# Fitting a minibinder to a sunflower helical repeat protein

A helical surface that mixes greasy and charged side chains poses a chemical problem. Covering nonpolar groups releases water and favors association, but covering a charge is costly unless it finds a partner. How can one small protein meet both demands?

The target is a putative tetratricopeptide-like helical domain-containing protein from Helianthus annuus, possibly just one domain of it. The binder has 73 residues, with two helices joined by a loop. Nothing here was tested at the bench: all structures and effects on binding come from a model.

Target sequence: MVDHALELFAKMTEKGVLANIITYNSLIHGLCNFGRETEATKMLIDMEEEGQGYVKDVEFVVQAIARRGLHPNVITYNALIDGYCLRGQMDEAEKILDGMVDKELVPNIMTYNSLINGYRKKKRIHKAWRLFQEIQDKGLIPDVVTYSSMLQGLFESGNPAAARELFNKMQVKGQVPNICSYRILFHGMCKNYQCSDALAHFWSLGNKESMEDVGLYNILIDGCSKCGNPSLTMDLFD

Starting binder: SREEIAEFMLFLFRFFFRIFLERLAFYADFDDDDDDEEEREIYAENGYSYSVSFFESFLEFLEKLYNILLERS

Co-folded model of the target and the binder:
């Protein structure tokens, strides 16, 4: 996937940018093969800091595309919105979204996922929830990432009942929870003093591969220990 | 020219690849003030999966753009 795309990109720019392509290949392969945390930070340090700030770079990218007789599409706007959301610049992200809509480009689920995650991180759960409702009003289908972000936000804001209801709803709507979904669910339940319910749910999963995840066990062990319930912790070791 | 197209495509790739790296670093950031290691692992997994999907969509855009620029040259 990412490796195939890098090979295509390298073929397109072969001799003119070989040293740069090797550098980016090494960075992307490291991120894909060894995880996401330490390698990403090292790569950002090596790329040097922005010279002009993100807003100016966005304007330059849009103008550079336009100068070549092309127009930014949904993918371009989604990337720009994501960049603002990652920086916590939600007002700027909303301006890009407005510009996208003004050009009659239709936001898709990736657009909303970036915004929801940004507002969740800014602790604005009501805004994130409103965007989640808007997805359904516009006939879009929330995906596993959408539900996971909302679940996380609801638990973080102290709304475990709403989060658990939403987790059930995602399955009814045909979205199969993945391991990240279960980690969010159980971690959130434990942080909201629902360790017993989390354990009951965990055991109800049966022989699924999610039962084999060391991360889930660690979440439940830590959560039950912090709740001061050692008998529940001992059940996990069994 | 092909070299001008290649330089433009590399510039776009670097710009959007930086956003991809920032997303990964955002979820991997180690903050001593908030020392819940399990919570970081939860966030990193969700952000990684989303970032890969997002970056794949961007690479498809770059391929289309490259083909258009080649046809115009």
């Amino acid at each position: 996937m990412v490796d195939h795309a890098l090979e295509l990109f390298a073929k397109m720019t072969e001799k003119g940018v070989l040293a740069n392509i090797i550098t980016y290949n090494s960075l992307i392969h490291g991120l894909c093969n060894f995880g996401r945390e330490t390698e990403a930070t090292k790569m950002l340090i090596d790329m040097e800091e922005e010279g002009q700030g993100y807003v100016k770079d966005v304007e330059f990218v849009v103008q550079a595309i336009a100068r070549r007789g092309l127009h930014p599409n949904v993918i371009t706007y989604n990337a720009l919105i994501d960049g603002y959301c990652l920086r916590g610049q939600m007002d700027e992200a909303e301006k890009i979204l407005d510009g996208m809509v003004d050009k009659e480009l239709v936001p898709n689920i990736m657009t909303y996922n970036s915004l929801i995650n940004g507002y969740r991180k800014k602790k604005r759960i009501h805004k994130a929830w409103r965007l989640f409702q808007e997805i359904q009003d516009k006939g879009l289908i929330p995906d596993v990432v959408t539900y996971s972000s909302m679940l996380q936000g609801l638990f973080e804001s102290g709304n475990p009942a709403a989060a658990r209801e939403l987790f059930n709803k995602m399955q009814v709507k045909g979205q199969v929870p993945n391991i990240c979904s279960y980690r969010i669910l159980f971690h959130g339940m434990c942080k909201n003093y629902q360790c017993s319910d989390a354990l009951a749910h965990f055991w109800s999963l049966g022989n699924k591969e999610s039962m084999e995840d060391v991360g889930l066990y660690n979440i439940l062990i830590d959560g039950c220990s912090k709740c001061g319930n050692p008998s529940l912790t001992m059940d996990l070791f069994d | 020219s092909r070299e001008e197209i290649a330089e433009f495509m590399l510039f776009l790739f670097r710009f959007f690849f930086r956003i991809f790296l920032e997303r990964l670093a955002f979820y991997a950031d180690f903050d001593d003030d908030d020392d819940d290691e399990e919570e970081r692992e939860i966030y990193a997994e969700n952000g990684y999966s989303y970032s890969v999907s997002f970056f794949e969509s961007f690479l498809e855009f770059l391929e289309k753009l490259y083909n258009i620029l080649l046809e115009r040259s």

Every replacement is in the binder. Each mutant is made from, and compared with, the current lead, meaning the best design so far.

## The face of helix 1

What happens when p.Phe13Ile exchanges a ring in helix 1 for a branched aliphatic side chain?

Prediction: The mutant ranks about level with the starting design, which remains the current lead. The model cannot place either one reliably on the target, so there are no trustworthy contacts to compare.

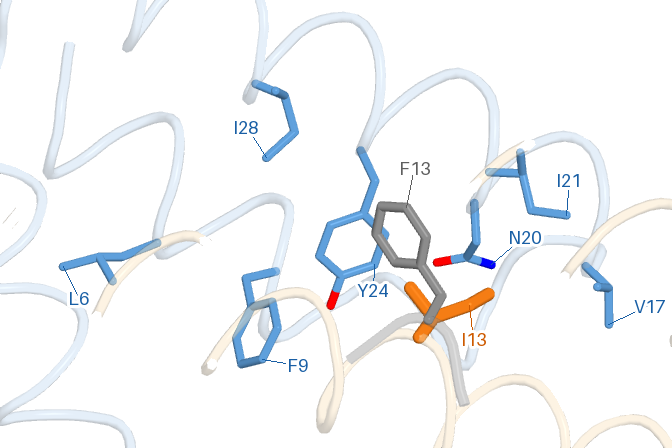
The p.Phe13Ile site near target Phe9, Ile21 and Tyr24, with the old side chain gray, the new one orange and target residues blue, as in all close-ups. These views use one predicted model apiece and draw its polar contacts as dashes; the description keeps to bonds found in a majority of the models.

How does the binder respond to more polar rings, with p.Phe8Tyr in helix 1 and p.Tyr43His in helix 2?

Prediction: It underperforms in silico, and both replacements are dropped. Its placement is still uncertain, so contacts cannot explain the decline or assign it to either change.

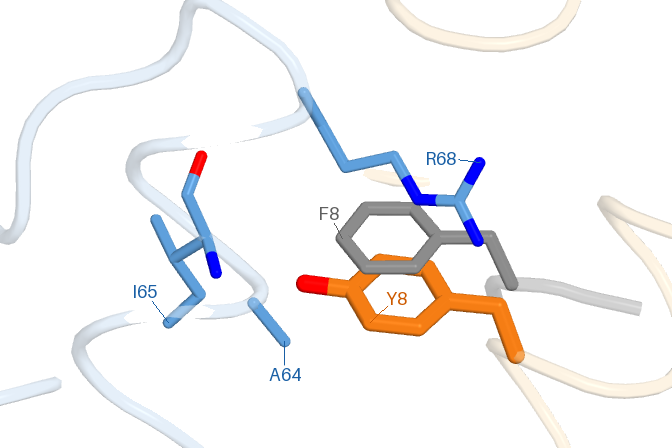
The p.Phe8Tyr site with target Ala64, Ile65 and Arg68.

Does it matter if p.Leu10Ile moves a side-chain branch closer to the backbone of helix 1?

Prediction: The ranking hardly moves, and Leu10 stays. These isomers are similar in size and hydrophobicity, and neither gives a dependable binding mode.

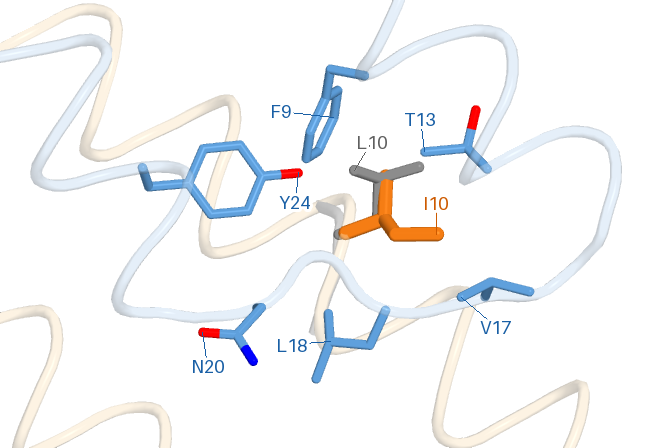
The p.Leu10Ile site with target Phe9, Thr13, Val17 and Leu18.

What about adding two aromatic rings to helix 1, through p.Met9Phe and p.Arg18Trp?

Prediction: This mutant is inferior by the score and is set aside. It gains nonpolar surface and loses a positive charge, but without a settled orientation on the target the cause remains open.

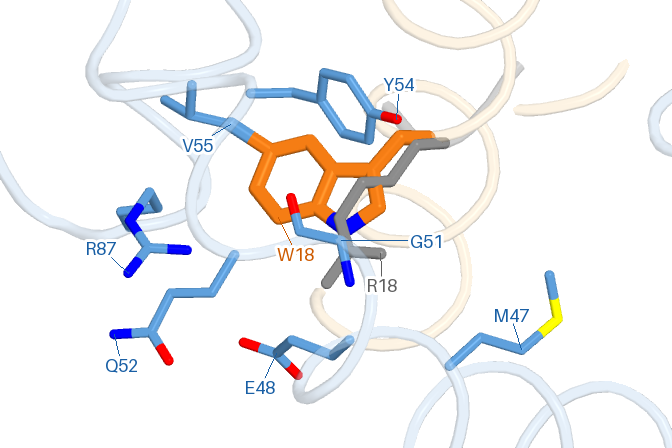
The p.Arg18Trp site with target Met47, Glu48, Tyr54 and Arg87.

## Polar and aromatic sites on both helices

Suppose helix 2 trades both a pair of tyrosines and an acid, through p.Tyr43Glu, p.Tyr50Ser and p.Glu56Gln. What follows?

Prediction: The mutant outperforms the starting design in silico and becomes the current lead. The model now places the binder with confidence. Binder Glu43 forms salt bridges with target Arg120 and Lys121 and a hydrogen bond with Gln152, although it also lies near the like charge of Glu156. Binder Ser50 and Gln56 make no lasting target contact. Charge pairing may help fix the orientation, but the gain belongs to the three replacements together.

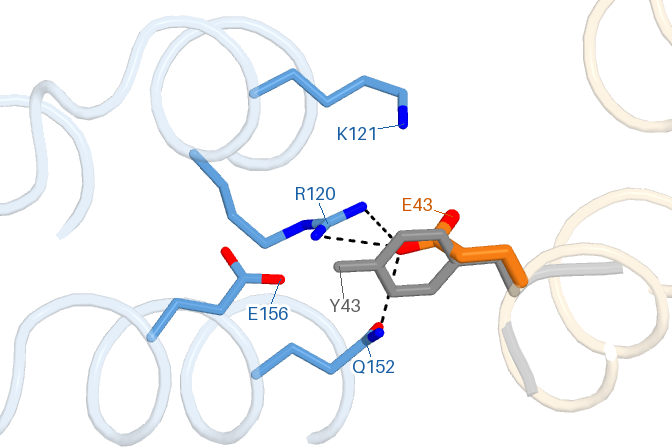
The p.Tyr43Glu site with target Arg120, Lys121, Gln152 and Glu156.

What comes of two smaller side chains, p.Phe26Leu in helix 1 and p.Glu39Asp in helix 2?

Prediction: The result is roughly a tie, so neither is kept. Binder Phe26 rests against target Leu86 and Lys121, whereas leucine reaches only Leu86. At binder position 39, aspartate keeps the contact with target His187, adds a hydrogen bond to it, pairs with Lys191 and no longer sits near Glu156. Meanwhile binder Asp36 loses its hold on His187, so gains and losses may cancel.

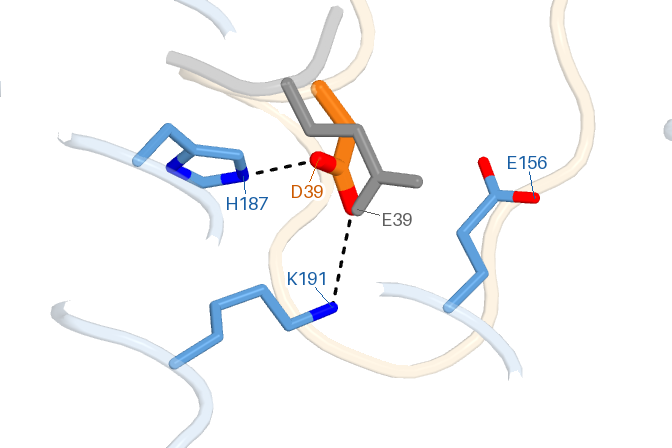
The p.Glu39Asp site with target Glu156, His187 and Lys191.

How does p.Phe54Val fare, putting a small branched residue in the middle of helix 2?

Prediction: It ranks worse, and Phe54 stays. The binder's ring lies against target Asn78, Asp82 and Met110, but with valine the model loses confidence in the whole placement. Because this replacement comes alone, it suggests that the ring is an anchor. Valine is probably too short to fill the space, and it is also less suited to a helix.

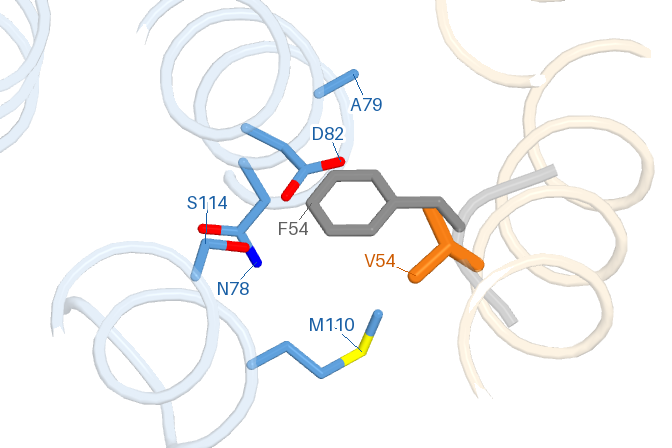
The p.Phe54Val site with target Asn78, Asp82 and Met110.

What does a hydroxyl group do in helix 1, added by p.Phe13Tyr?

Prediction: The score is essentially unchanged, and the current lead stands. Binder Phe13 touches target Phe9. Tyrosine instead meets target Leu18 and hydrogen-bonds to Asn25, and the binder shifts its position. A new hydrogen bond need not be a net gain, since the hydroxyl could also bond to water.

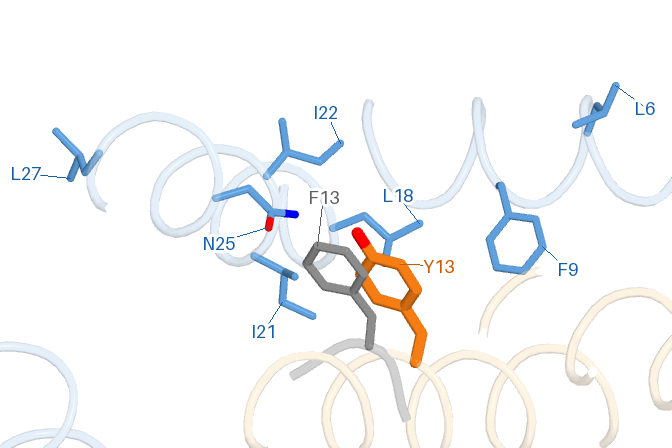
The p.Phe13Tyr site with target Phe9, Leu18 and Asn25.

## Late helix 1 and the middle of helix 2

What if p.Glu22Tyr exchanges an acid for an aromatic ring late in helix 1?

Prediction: The mutant is far superior by the score and takes over as the current lead. Binder Glu22 touches target Tyr54 and forms a salt bridge with Arg87. Tyrosine gives up that bridge but lies against target Leu44, Met47, Gly53 and Tyr54. Covering this largely nonpolar patch seems to be worth more than the ion pair.

Contacts also change along the helix. Binder Phe11 moves from target Val61 to Ala64, Phe15 trades Val58 for Phe60, Phe16 gains Val61, and Phe30 leaves Lys121. Part of the benefit may come from this reseating.

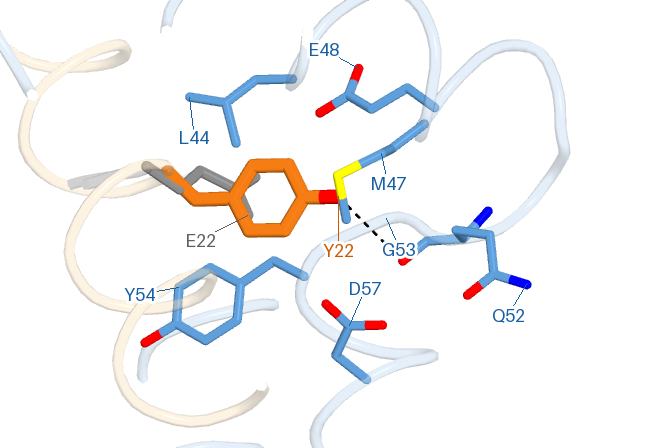
The p.Glu22Tyr site with target Leu44, Met47, Gly53 and Tyr54.

How do p.Phe26Tyr in helix 1 and p.Ser53Gln in helix 2 perform together?

Prediction: They rank better, and both pass into the current lead. Binder Phe26 now contacts only target Leu86. Tyrosine keeps that contact, adds Lys121 and hydrogen-bonds to the Leu86 backbone. Binder Ser53 only grazes target Met110, while the longer glutamine rests on it and hydrogen-bonds to Asp143. Each replacement combines packing with a polar bond, so either or both could account for the gain.

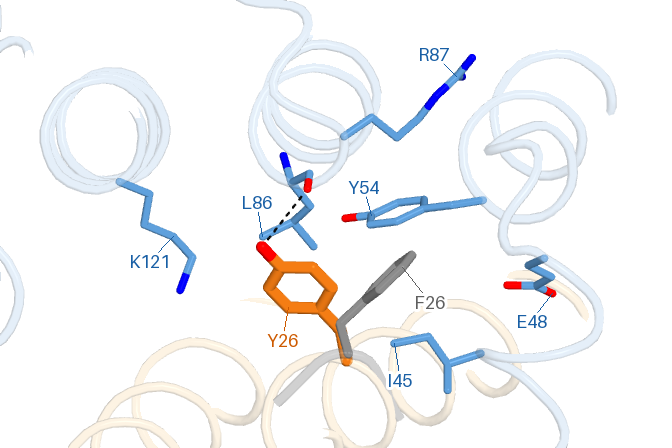
The p.Phe26Tyr site with target Tyr54, Leu86 and Lys121.

## Early helix 1 and the nonpolar face of helix 2

What is the effect of a large ring near the start of helix 1, from p.Ala6Phe?

Prediction: The mutant ranks much the same and is not adopted. Binder Ala6 brushes target Thr13, and phenylalanine finds no consistent partner. Extra hydrophobic bulk presumably offers little when it has nothing to cover.

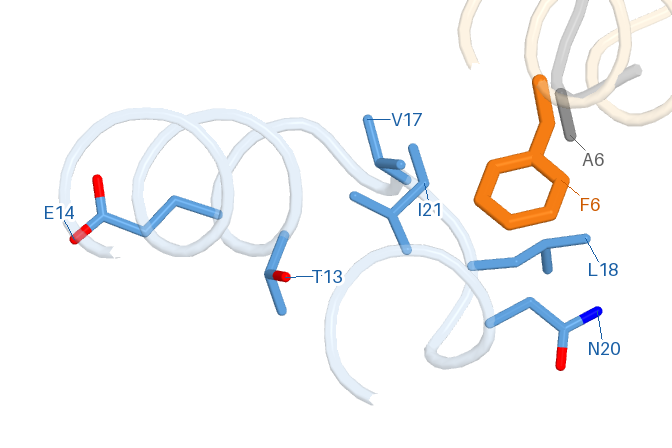
The p.Ala6Phe site with target Thr13, Glu14 and Val17.

What happens near the two ends of the chain with p.Phe8Pro in helix 1 and p.Leu69Gln in helix 2?

Prediction: The pair underperforms badly in silico and is discarded. Binder Phe8 covers target Ala64, Ile65 and Arg68, but proline retains only Arg68. Binder Leu69 touches target Leu70, a contact that glutamine loses. Further along the interface, binder Phe58 leaves target Ala79, and Phe61 leaves Ile65 and Thr76.

New contacts, including a salt bridge from binder Glu7 to target Arg68, do not compensate. Lost packing is a likely cause, and proline, which lacks a backbone NH, may also disturb the helix. The two replacements cannot be judged separately.

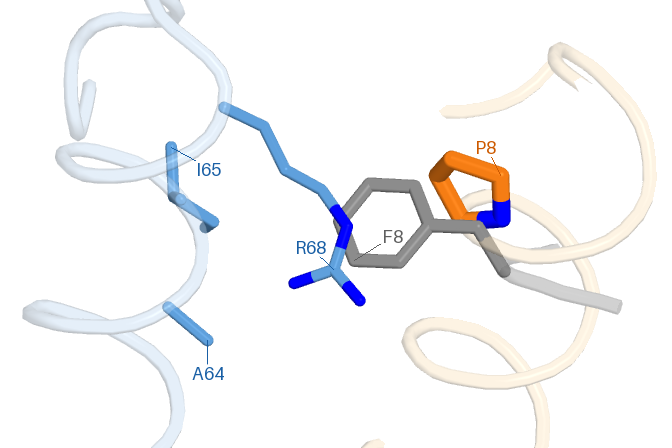
The p.Phe8Pro site with target Ala64, Ile65 and Arg68.

How does the design respond to p.Phe17Ala in helix 1 with p.Phe54Asp and p.Phe61Leu in helix 2?

Prediction: It ranks far worse, leaving the current lead in place. Binder Phe17 contacts target Val2 and Leu31, Phe54 contacts Asn78, Asp82 and Met110, and Phe61 contacts Ile65, Asn73, Ile75 and Thr76. Without these rings, no reliable placement survives. Aspartate at 54 could be repelled by target Asp82, and the earlier valine mutant suggests that losing this ring is costly in itself. The shares of the other two replacements are unknown.

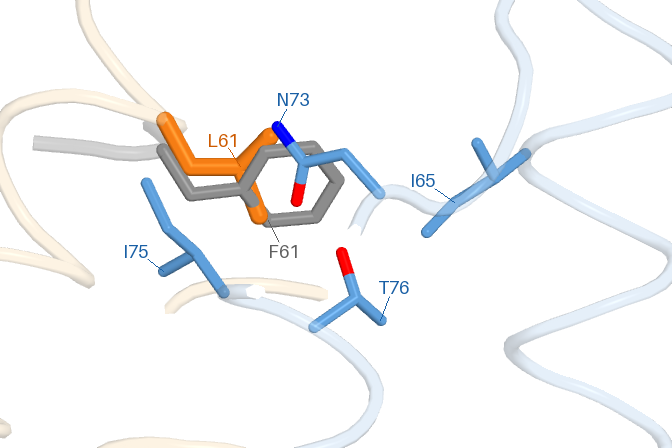
The p.Phe61Leu site with target Ile65, Asn73, Ile75 and Thr76.

And if two rings a turn apart in helix 1 become aliphatic, through p.Phe11Leu and p.Phe15Ile?

Prediction: The mutant outperforms the current lead in silico and replaces it. Binder Leu11 rests on target Phe60, whereas Phe11 touched Ala64. Binder Ile15 keeps the same partners as Phe15: target Asp57, Phe60 and Val61. Some contacts disappear elsewhere, including binder Ile19 with target Val58. Smaller side chains may fit this helical surface more comfortably, but the contacts alone do not explain the gain or divide the credit.

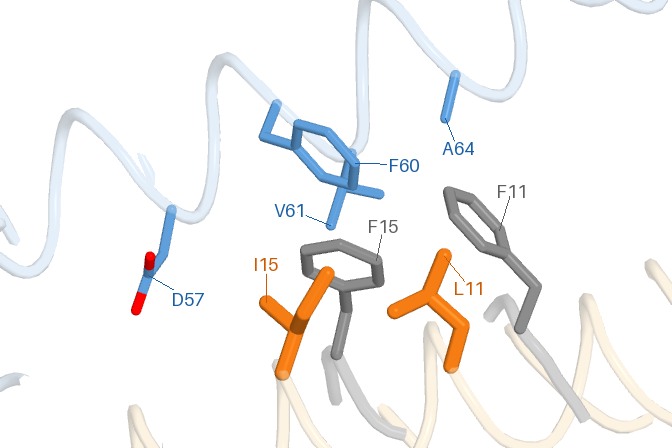
The p.Phe11Leu and p.Phe15Ile sites with target Asp57, Phe60, Val61 and Ala64.

## The loop and the edges of the interface

What does neutralizing one loop residue with p.Asp36Asn do?

Prediction: The ranking stays about even, and Asp36 is retained. Binder Asp36 packs against and hydrogen-bonds to target His187, and it pairs with Lys191. Asparagine only skims His187, while binder Phe17 picks up target Ala5. The loop's polar bonds appear to contribute little overall, perhaps because water competes for them.

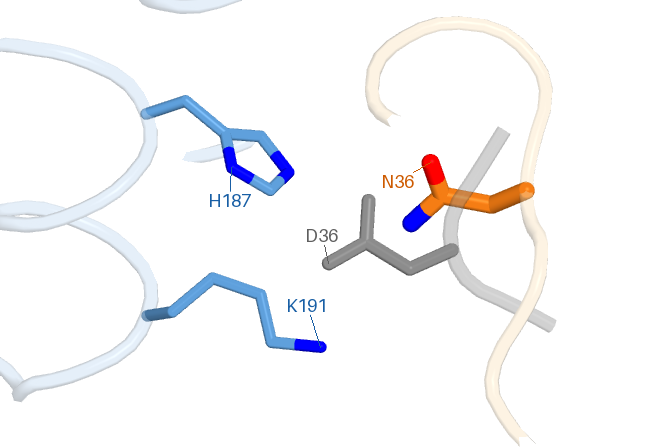
The p.Asp36Asn site with target His187 and Lys191.

How does a modest increase in size early in helix 1, p.Ala6Val, turn out?

Prediction: By the score it is neither superior nor inferior, so Ala6 remains. Alanine has no stable contact in the current lead, while valine reaches target Thr13. Binder Phe17, Tyr48 and Leu69 also gain contacts, with target Val2, Cys32 and Arg68 respectively. As with phenylalanine here, added bulk brings no clear benefit.

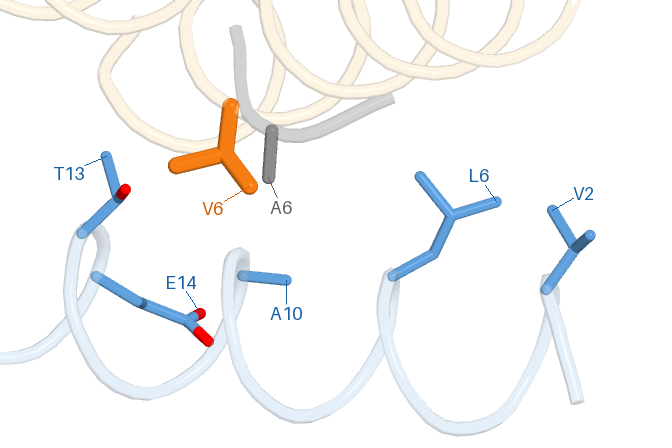
The p.Ala6Val site with target Leu6, Ala10 and Thr13.

What results from two acids, p.Tyr26Asp in helix 1 and p.Phe55Glu in helix 2?

Prediction: The mutant is inferior by the score, and neither replacement is kept. Binder Asp26 forms a salt bridge with target Lys121 but gives up tyrosine's packing and its hydrogen bond to the Leu86 backbone. Binder Glu43 loses its own bridge to Lys121, so the lysine merely changes partners. Binder Glu55 still touches target Ile28, as phenylalanine did, but now sets a charge against a nonpolar residue. Either change could outweigh the new packing made by binder Phe8 and Phe17.

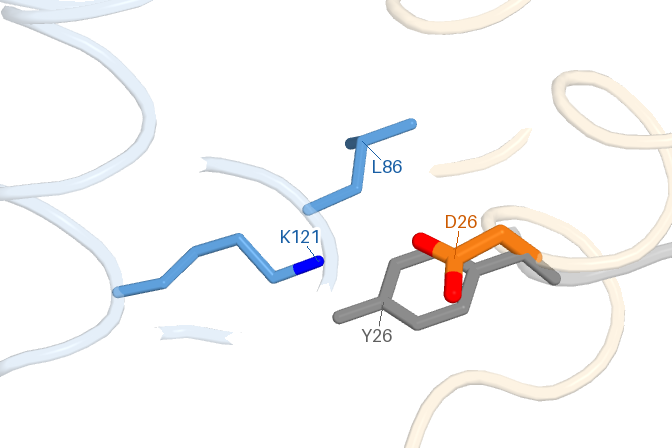
The p.Tyr26Asp site with target Leu86 and Lys121.

## The whole interface

The best design is the lead that emerges from p.Phe11Leu and p.Phe15Ile. It also carries p.Glu22Tyr, p.Phe26Tyr, p.Tyr43Glu, p.Tyr50Ser, p.Ser53Gln and p.Glu56Gln. It ranks far better than the start, and its predicted interface is confident.

Final binder: SREEIAEFMLLLFRIFFRIFLYRLAYYADFDDDDDDEEEREIEAENGYSSSVQFFQSFLEFLEKLYNILLERS

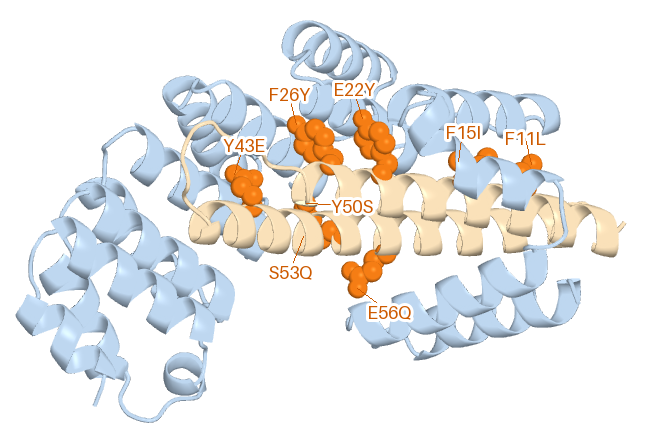
The final complex, with the target pale blue, the binder pale orange and side chains that differ from the start shown as orange spheres.

So what does this target want? The predictions favor broad nonpolar coverage from both helices. The clearest evidence, from single replacements, supports tyrosine at binder position 22, against target Tyr54, and phenylalanine at 54, against target Asn78, Asp82 and Met110. Combined replacements support aliphatic residues at binder 11 and 15, by target Phe60. Binder Phe8, Phe55 and Phe61 are sensible to keep, though none is tested alone.

The predictions also favor polar groups with well-placed partners: binder Glu43 at target Arg120 and Lys121, Tyr26 at the Leu86 backbone, and Gln53 at Asp143. Each arrives with other replacements, so its own worth is inferred. Binder positions 6, 13 and 36 are largely indifferent to the changes tried.

The modelled results argue against shrinking binder Phe54 and, less directly, against proline in helix 1 or acids in place of rings that cover nonpolar target surface. On this target, an extra salt bridge or contact is not enough to expect tighter binding.